# Tuning a nanobody against an ANR family regulator

The target is a small ANR family transcriptional regulator from Gammaproteobacteria, or possibly one domain of it. The binding site is mostly helical, with small and nonpolar side chains set among charged ones, and includes a connecting loop. The binder is a nanobody, numbered sequentially along its chain rather than by an antibody convention.

Target sequence: MSRRPKVDRDVLEEAYRKAAETAAAMERSGNYARAGELWGEAAKQAVTLKQREWCNMRKTYCKTWQGKREKRQ

Starting nanobody: EVKLVESGGGLVQPGGSLRLSCAASGSIFGFKYMGWYRQTPGKQRDLVADISRGGITLYGDSVKGRFTISRDNTKNTVYLQMNSLKPEDTAVYYCYGIDSSYDLYWGQGTQVTVSS

All structures and binding effects here are computed, not measured. Each variant is built on the best design so far and compared with it. Mutations always refer to the nanobody.

## 1. Y33K/L58R

Tyr33 in CDR1 rests against target Arg34 and hydrogen-bonds to Glu37, while Leu58 in CDR2 touches target Ala33. What is the predicted binding outcome of Y33K/L58R?

Result: Impaired binding. No reliable pose emerges. Placing positive charges near target Arg34 may be unfavorable, though neither mutation is tested alone.

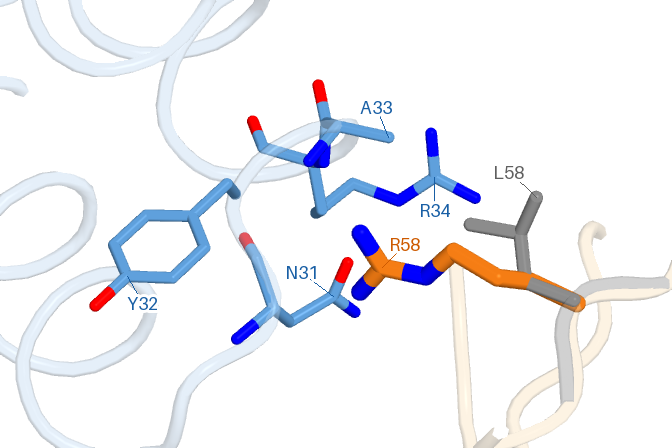
L58R overlaid on the earlier pose near target Asn31, Ala33 and Arg34, with the old side chain gray, the new one orange and target residues blue. Each close-up shows one of several predicted models, with close polar atoms joined by dashes; the text counts only contacts that most of the models share.

## 2. Y33T

Tyr33 still spans target Arg34 and Glu37. Does Y33T reduce predicted affinity?

Result: Yes, it reduces it, and the binder's placement becomes uncertain. Threonine keeps a hydroxyl but probably lacks the reach and flat surface to serve both partners.

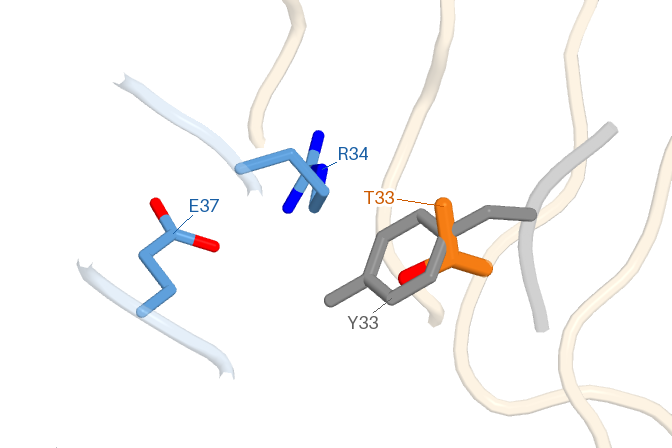
Y33T beside target Arg34 and Glu37.

## 3. D50E/I98F

Asp50 in CDR2 hydrogen-bonds to target Asn31 and forms a salt bridge with Arg34. Ile98 in CDR3 nestles against target Thr22 and Met26. Is D50E/I98F expected to make a weaker binder?

Result: Yes, weaker, with no dependable pose. Both replacements keep the general chemistry but add size, so either may disturb a close fit.

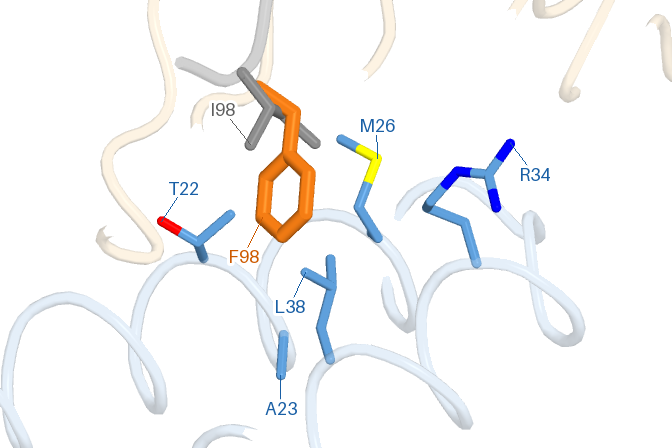
I98F overlaid on the earlier pose near target Thr22, Met26 and Leu38.

## 4. I98D/L104I

Ile98 and Leu104, both in CDR3, cover target Thr22 and Met26. With I98D/L104I, is predicted binding increased, decreased or unchanged?

Result: Decreased. The complex has no convincing arrangement. Burying aspartate against methionine is a plausible cost, although the altered branching at 104 could contribute.

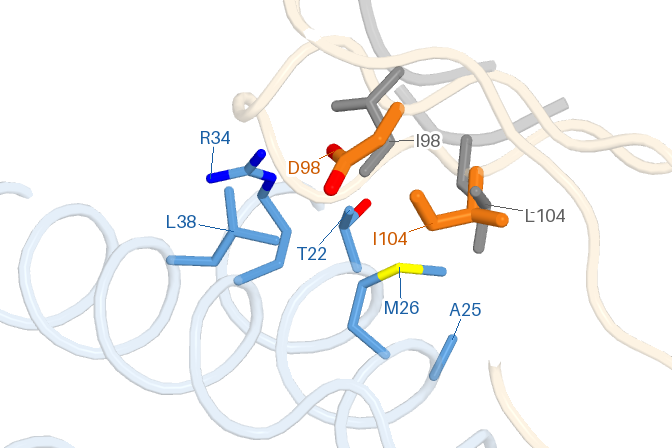
I98D/L104I overlaid on the earlier pose near target Thr22, Ala25 and Met26.

## 5. K32R

Lys32 in CDR1 has no lasting contact with the target. How does K32R affect predicted binding?

Result: Binding is about the same. Arg32 also stays out of the interface, which fits a neutral swap. A contact appears elsewhere, between binder Asp61 and target Glu70, without evident benefit. The starting design stays.

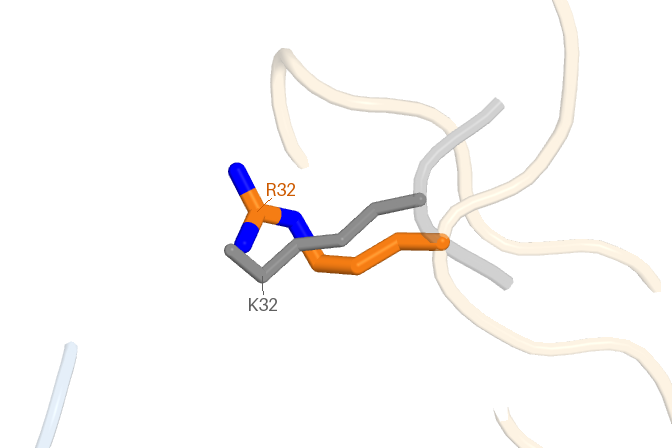
K32R, with no target residue close enough to be drawn.

## 6. L58N/Y102F

Leu58 touches target Ala33. Tyr102 in CDR3 lies against target Leu38 and Glu41, hydrogen-bonds to Glu41 and makes a backbone hydrogen bond with Thr22. Does L58N/Y102F lower predicted affinity?

Result: No, it raises it substantially, and both mutations are carried forward. Asn58 hydrogen-bonds to target Asn31. Phe102 gives up the hydrogen bond to Glu41 but keeps the Thr22 link and lies against Ala19, Glu41 and Gln45.

Elsewhere, framework Tyr37 gains hydrogen bonds to target Ser29 and Asn31, and Ile56 gains a backbone hydrogen bond with Arg34. Asp103 loses its packing against target Lys18. A richer polar network around Asn31 may explain the gain, but the two mutations cannot be credited separately.

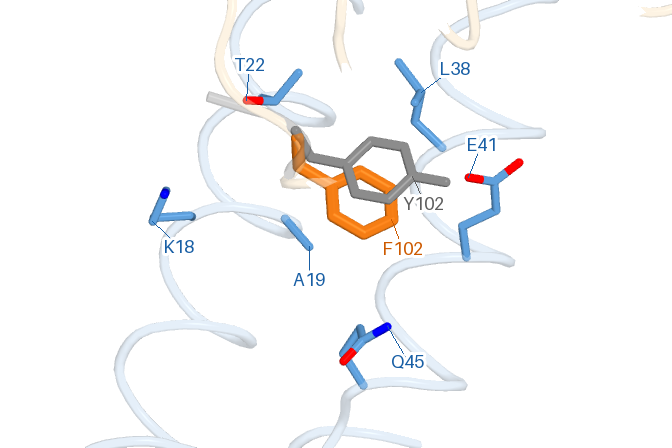
Y102F among target Ala19, Thr22, Leu38, Glu41 and Gln45.

## 7. I56L/F102L

Ile56 in CDR2 has its backbone bond with target Arg34, and Phe102 contacts target Ala19, Thr22, Glu41 and Gln45. Does I56L/F102L weaken the modelled binding?

Result: No, it is roughly unchanged, and neither mutation is kept. Leu56 only grazes Arg34. Leu102 loses Gln45 but retains the other contacts, suggesting that a ring is dispensable here.

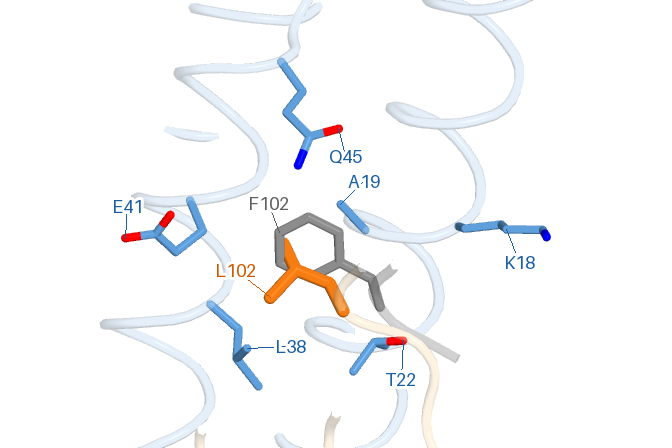
F102L near target Ala19, Thr22, Glu41 and Gln45.

## 8. Y33W

In the best design so far, Tyr33 lies against target Arg34 and Leu38. Does predicted binding rise, fall or hold with Y33W?

Result: It falls. Trp33 touches the same residues, and Asp103 again packs against target Lys18. However, the bond from Ile56 to target Arg34 and the contact from Phe102 to Gln45 disappear. The larger ring may nudge the binder out of its preferred seat.

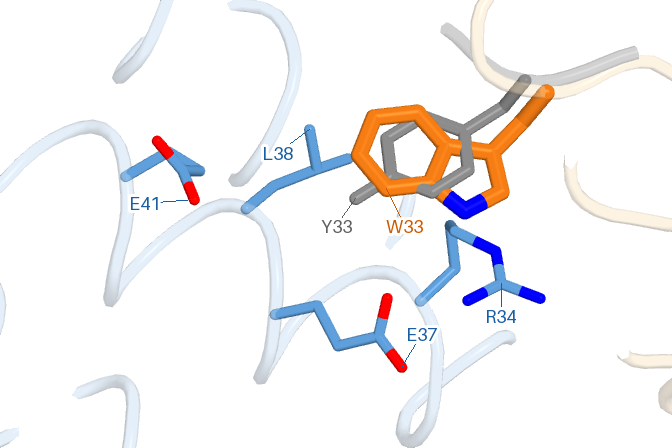
Y33W beside target Arg34, Glu37, Leu38 and Glu41.

## 9. I98H

Ile98 now sits against target Thr22, Met26 and Leu38. What is the predicted outcome of I98H?

Result: Severely impaired binding, with no trustworthy pose. This largely nonpolar patch probably suits a compact aliphatic side chain much better than a polar ring.

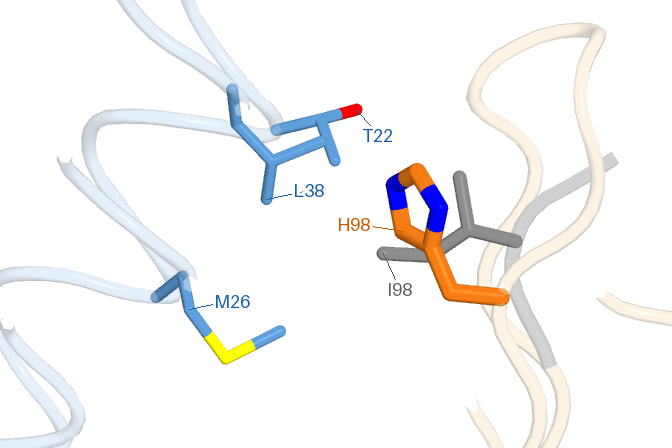
I98H near target Thr22, Met26 and Leu38.

## 10. I56S

Ile56 meets target Arg34 through a backbone hydrogen bond. Does I56S reduce predicted affinity?

Result: No, it raises it, and Ser56 is carried forward. The same bond remains, so the contacts do not explain the gain. A small polar residue may simply be more comfortable here than a greasy one.

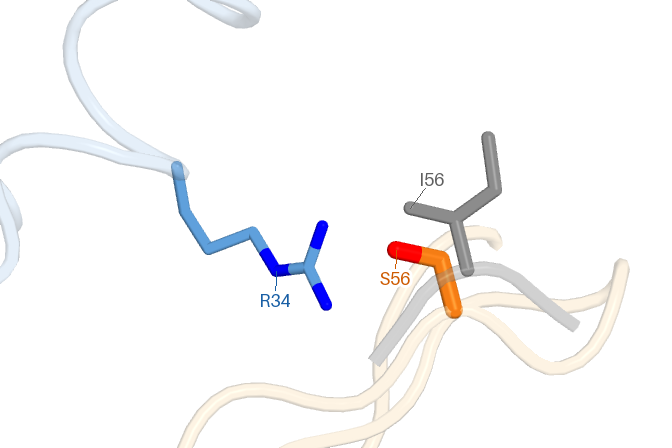
I56S beside target Arg34.

## 11. I98F/F102I

Ile98 covers target Thr22, Met26 and Leu38. Phe102 touches target Ala19, Leu38, Glu41 and Gln45 and has the backbone bond with Thr22. Is I98F/F102I predicted to be a weaker binder?

Result: Yes, much weaker. Phe98 keeps the same partners, but Ile102 rests only on Lys18 and Thr22, without the backbone bond. Binder Tyr96 leaves target Met26, and Asp103 loses its salt bridge with Lys18. A new salt bridge from Lys32 to target Glu41 does not compensate. Either mutation may have displaced CDR3.

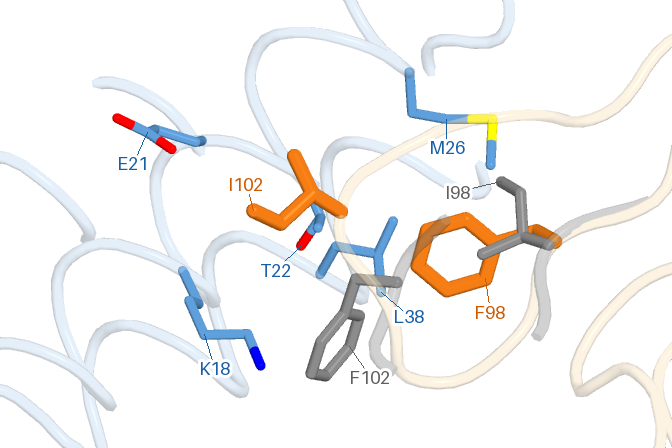
I98F/F102I near target Lys18, Thr22, Met26 and Leu38, with the old binder overlaid on the new pose.

## 12. Y33R/L104Q

Tyr33 lies against target Arg34 and Leu38 and again hydrogen-bonds to Glu37. Leu104 rests on target Met26. Is predicted binding increased, decreased or unchanged by Y33R/L104Q?

Result: Greatly decreased, and no clear pose is found. Arg33 might repel target Arg34, while glutamine offers Met26 a less oily partner. Their shares of the loss are unknown.

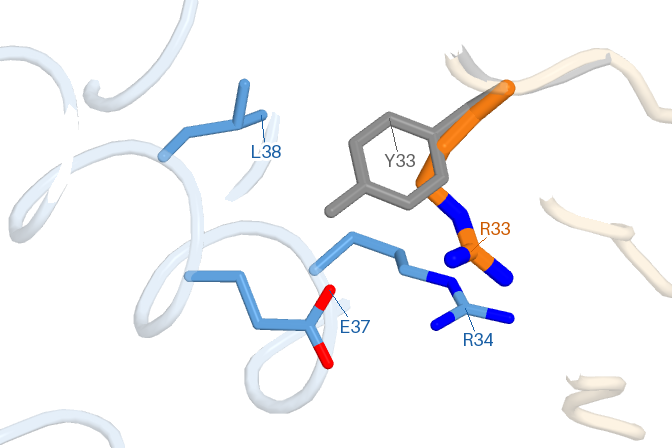
Y33R overlaid on the earlier pose near target Arg34, Glu37 and Leu38.

## 13. S52E/L104Q

Ser52 in CDR2 just brushes target Arg34, and Leu104 leans on target Met26. How does S52E/L104Q change predicted binding?

Result: It impairs it. Glu52 forms no salt bridge with Arg34, and Gln104 only skims Ala25 and Met26. Lost nonpolar packing is a likely cause, though the added charge may also matter.

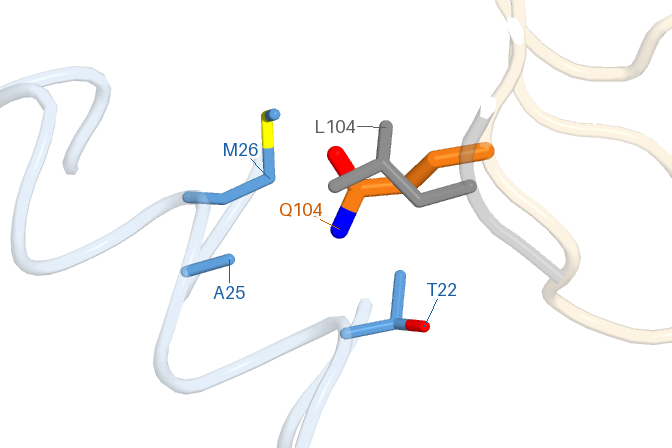
L104Q near target Thr22, Ala25 and Met26.

## 14. Y33Q/S101A

Tyr33 engages target Arg34, Glu37 and Leu38, while Ser101 in CDR3 is at the fringe of target Lys18. Does Y33Q/S101A reduce predicted affinity?

Result: Yes, sharply. Gln33 keeps Arg34 but loses Leu38 and the hydrogen bond to Glu37. Ala101 remains peripheral. That points toward position 33, in line with its other substitutions, without isolating it.

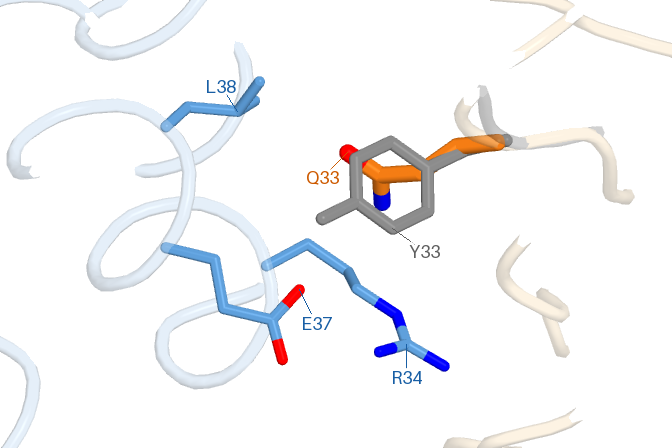
Y33Q beside target Arg34, Glu37 and Leu38.

## 15. S101N/F102N

Ser101 grazes target Lys18. Phe102 lies against target Ala19, Leu38, Glu41 and Gln45, with its backbone bond to Thr22. Is S101N/F102N expected to bind more weakly?

Result: No, more strongly, and both mutations are kept. Asn101 stays at the edge. Asn102 touches Lys18 and Ala19 and preserves the Thr22 bond, while binder Lys32 forms a salt bridge with target Glu41.

Removing the ring may open Glu41 to Lys32. That bridge also appears in variant 11, so it is not sufficient by itself, and neither asparagine is tested alone.

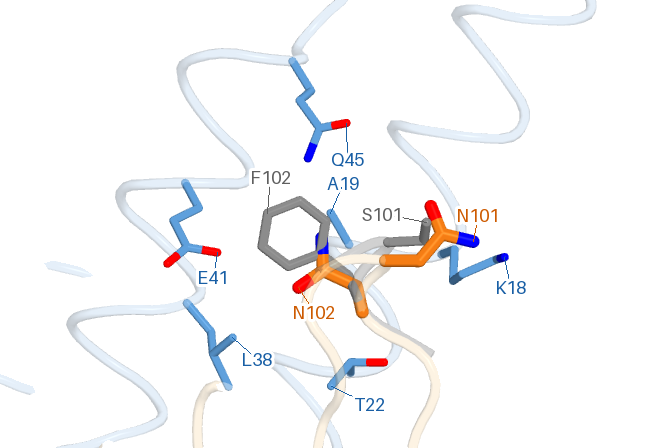
S101N/F102N near target Lys18, Ala19, Thr22 and Glu41.

## 16. I51P/S56F

Ile51 in CDR2 makes only glancing contact with target Arg34, and Ser56 holds the backbone bond to it. Does I51P/S56F increase, decrease or preserve predicted binding?

Result: It decreases it. Pro51 picks up a backbone hydrogen bond with Arg34, but Phe56 has no stable contact. Tyr33 switches its hydrogen bond from target Glu37 to Glu41. Binder Tyr96 bonds to Arg34 and Trp106 reaches Met26, while Asp50 and Asn102 lose their packing against Arg34 and Lys18, respectively. Proline's rigidity or phenylalanine's bulk may be shifting the whole interface.

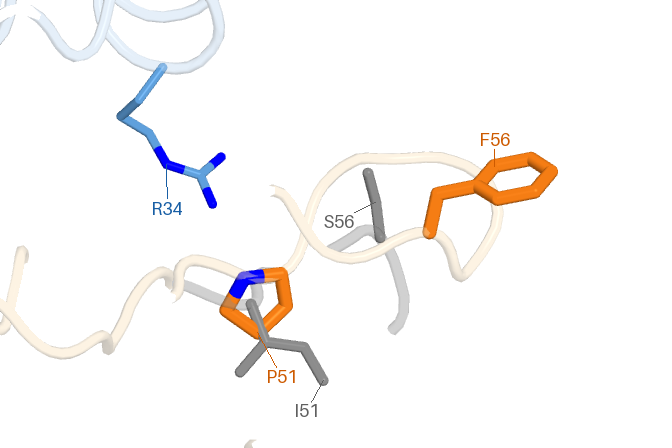
I51P/S56F beside target Arg34.

## What this target wants

The best design overall is variant 15, which carries I56S/L58N/S101N/Y102N relative to the start. It has a confidently modelled interface and is predicted to bind far better than the starting nanobody.

Final nanobody: EVKLVESGGGLVQPGGSLRLSCAASGSIFGFKYMGWYRQTPGKQRDLVADISRGGSTNYGDSVKGRFTISRDNTKNTVYLQMNSLKPEDTAVYYCYGIDSNNDLYWGQGTQVTVSS

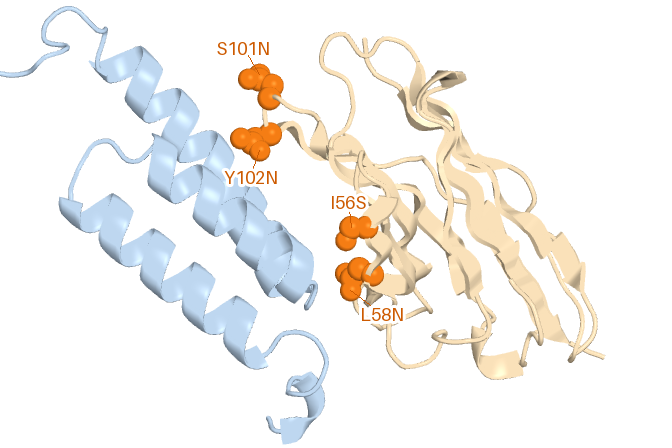
The final complex, with the target pale blue, the binder pale orange and side chains that differ from the start shown as orange spheres.

The predictions favor nonpolar cover for target Thr22, Met26 and Leu38. Binder Ile98 touches all of them, with Tyr96 and Leu104 joining it on Met26. Every variant that puts a ring or a charge at 98, or replaces Leu104, fares worse, although only I98H is tested alone.

Around target Asn31 and Arg34, they favor precisely placed polar groups. Asp50 engages both, Tyr37 and Asn58 hydrogen-bond to Asn31, and Leu47 rests against it. Position 56 does best with a small serine, keeping the backbone bond to Arg34. Position 33 favors tyrosine, whose ring meets Arg34 and Leu38 while its hydroxyl can reach Glu37. Variants with smaller, larger or positively charged residues there all do worse.

Position 102 accepts varied side chains, and the successful variants all keep its backbone bond with target Thr22. Salt bridges from binder Lys32 to target Glu41 and from Asp103 to Lys18 complete the final interface. The predictions argue against adding bulk or polarity to the nonpolar core, and against trading established contacts for new ones.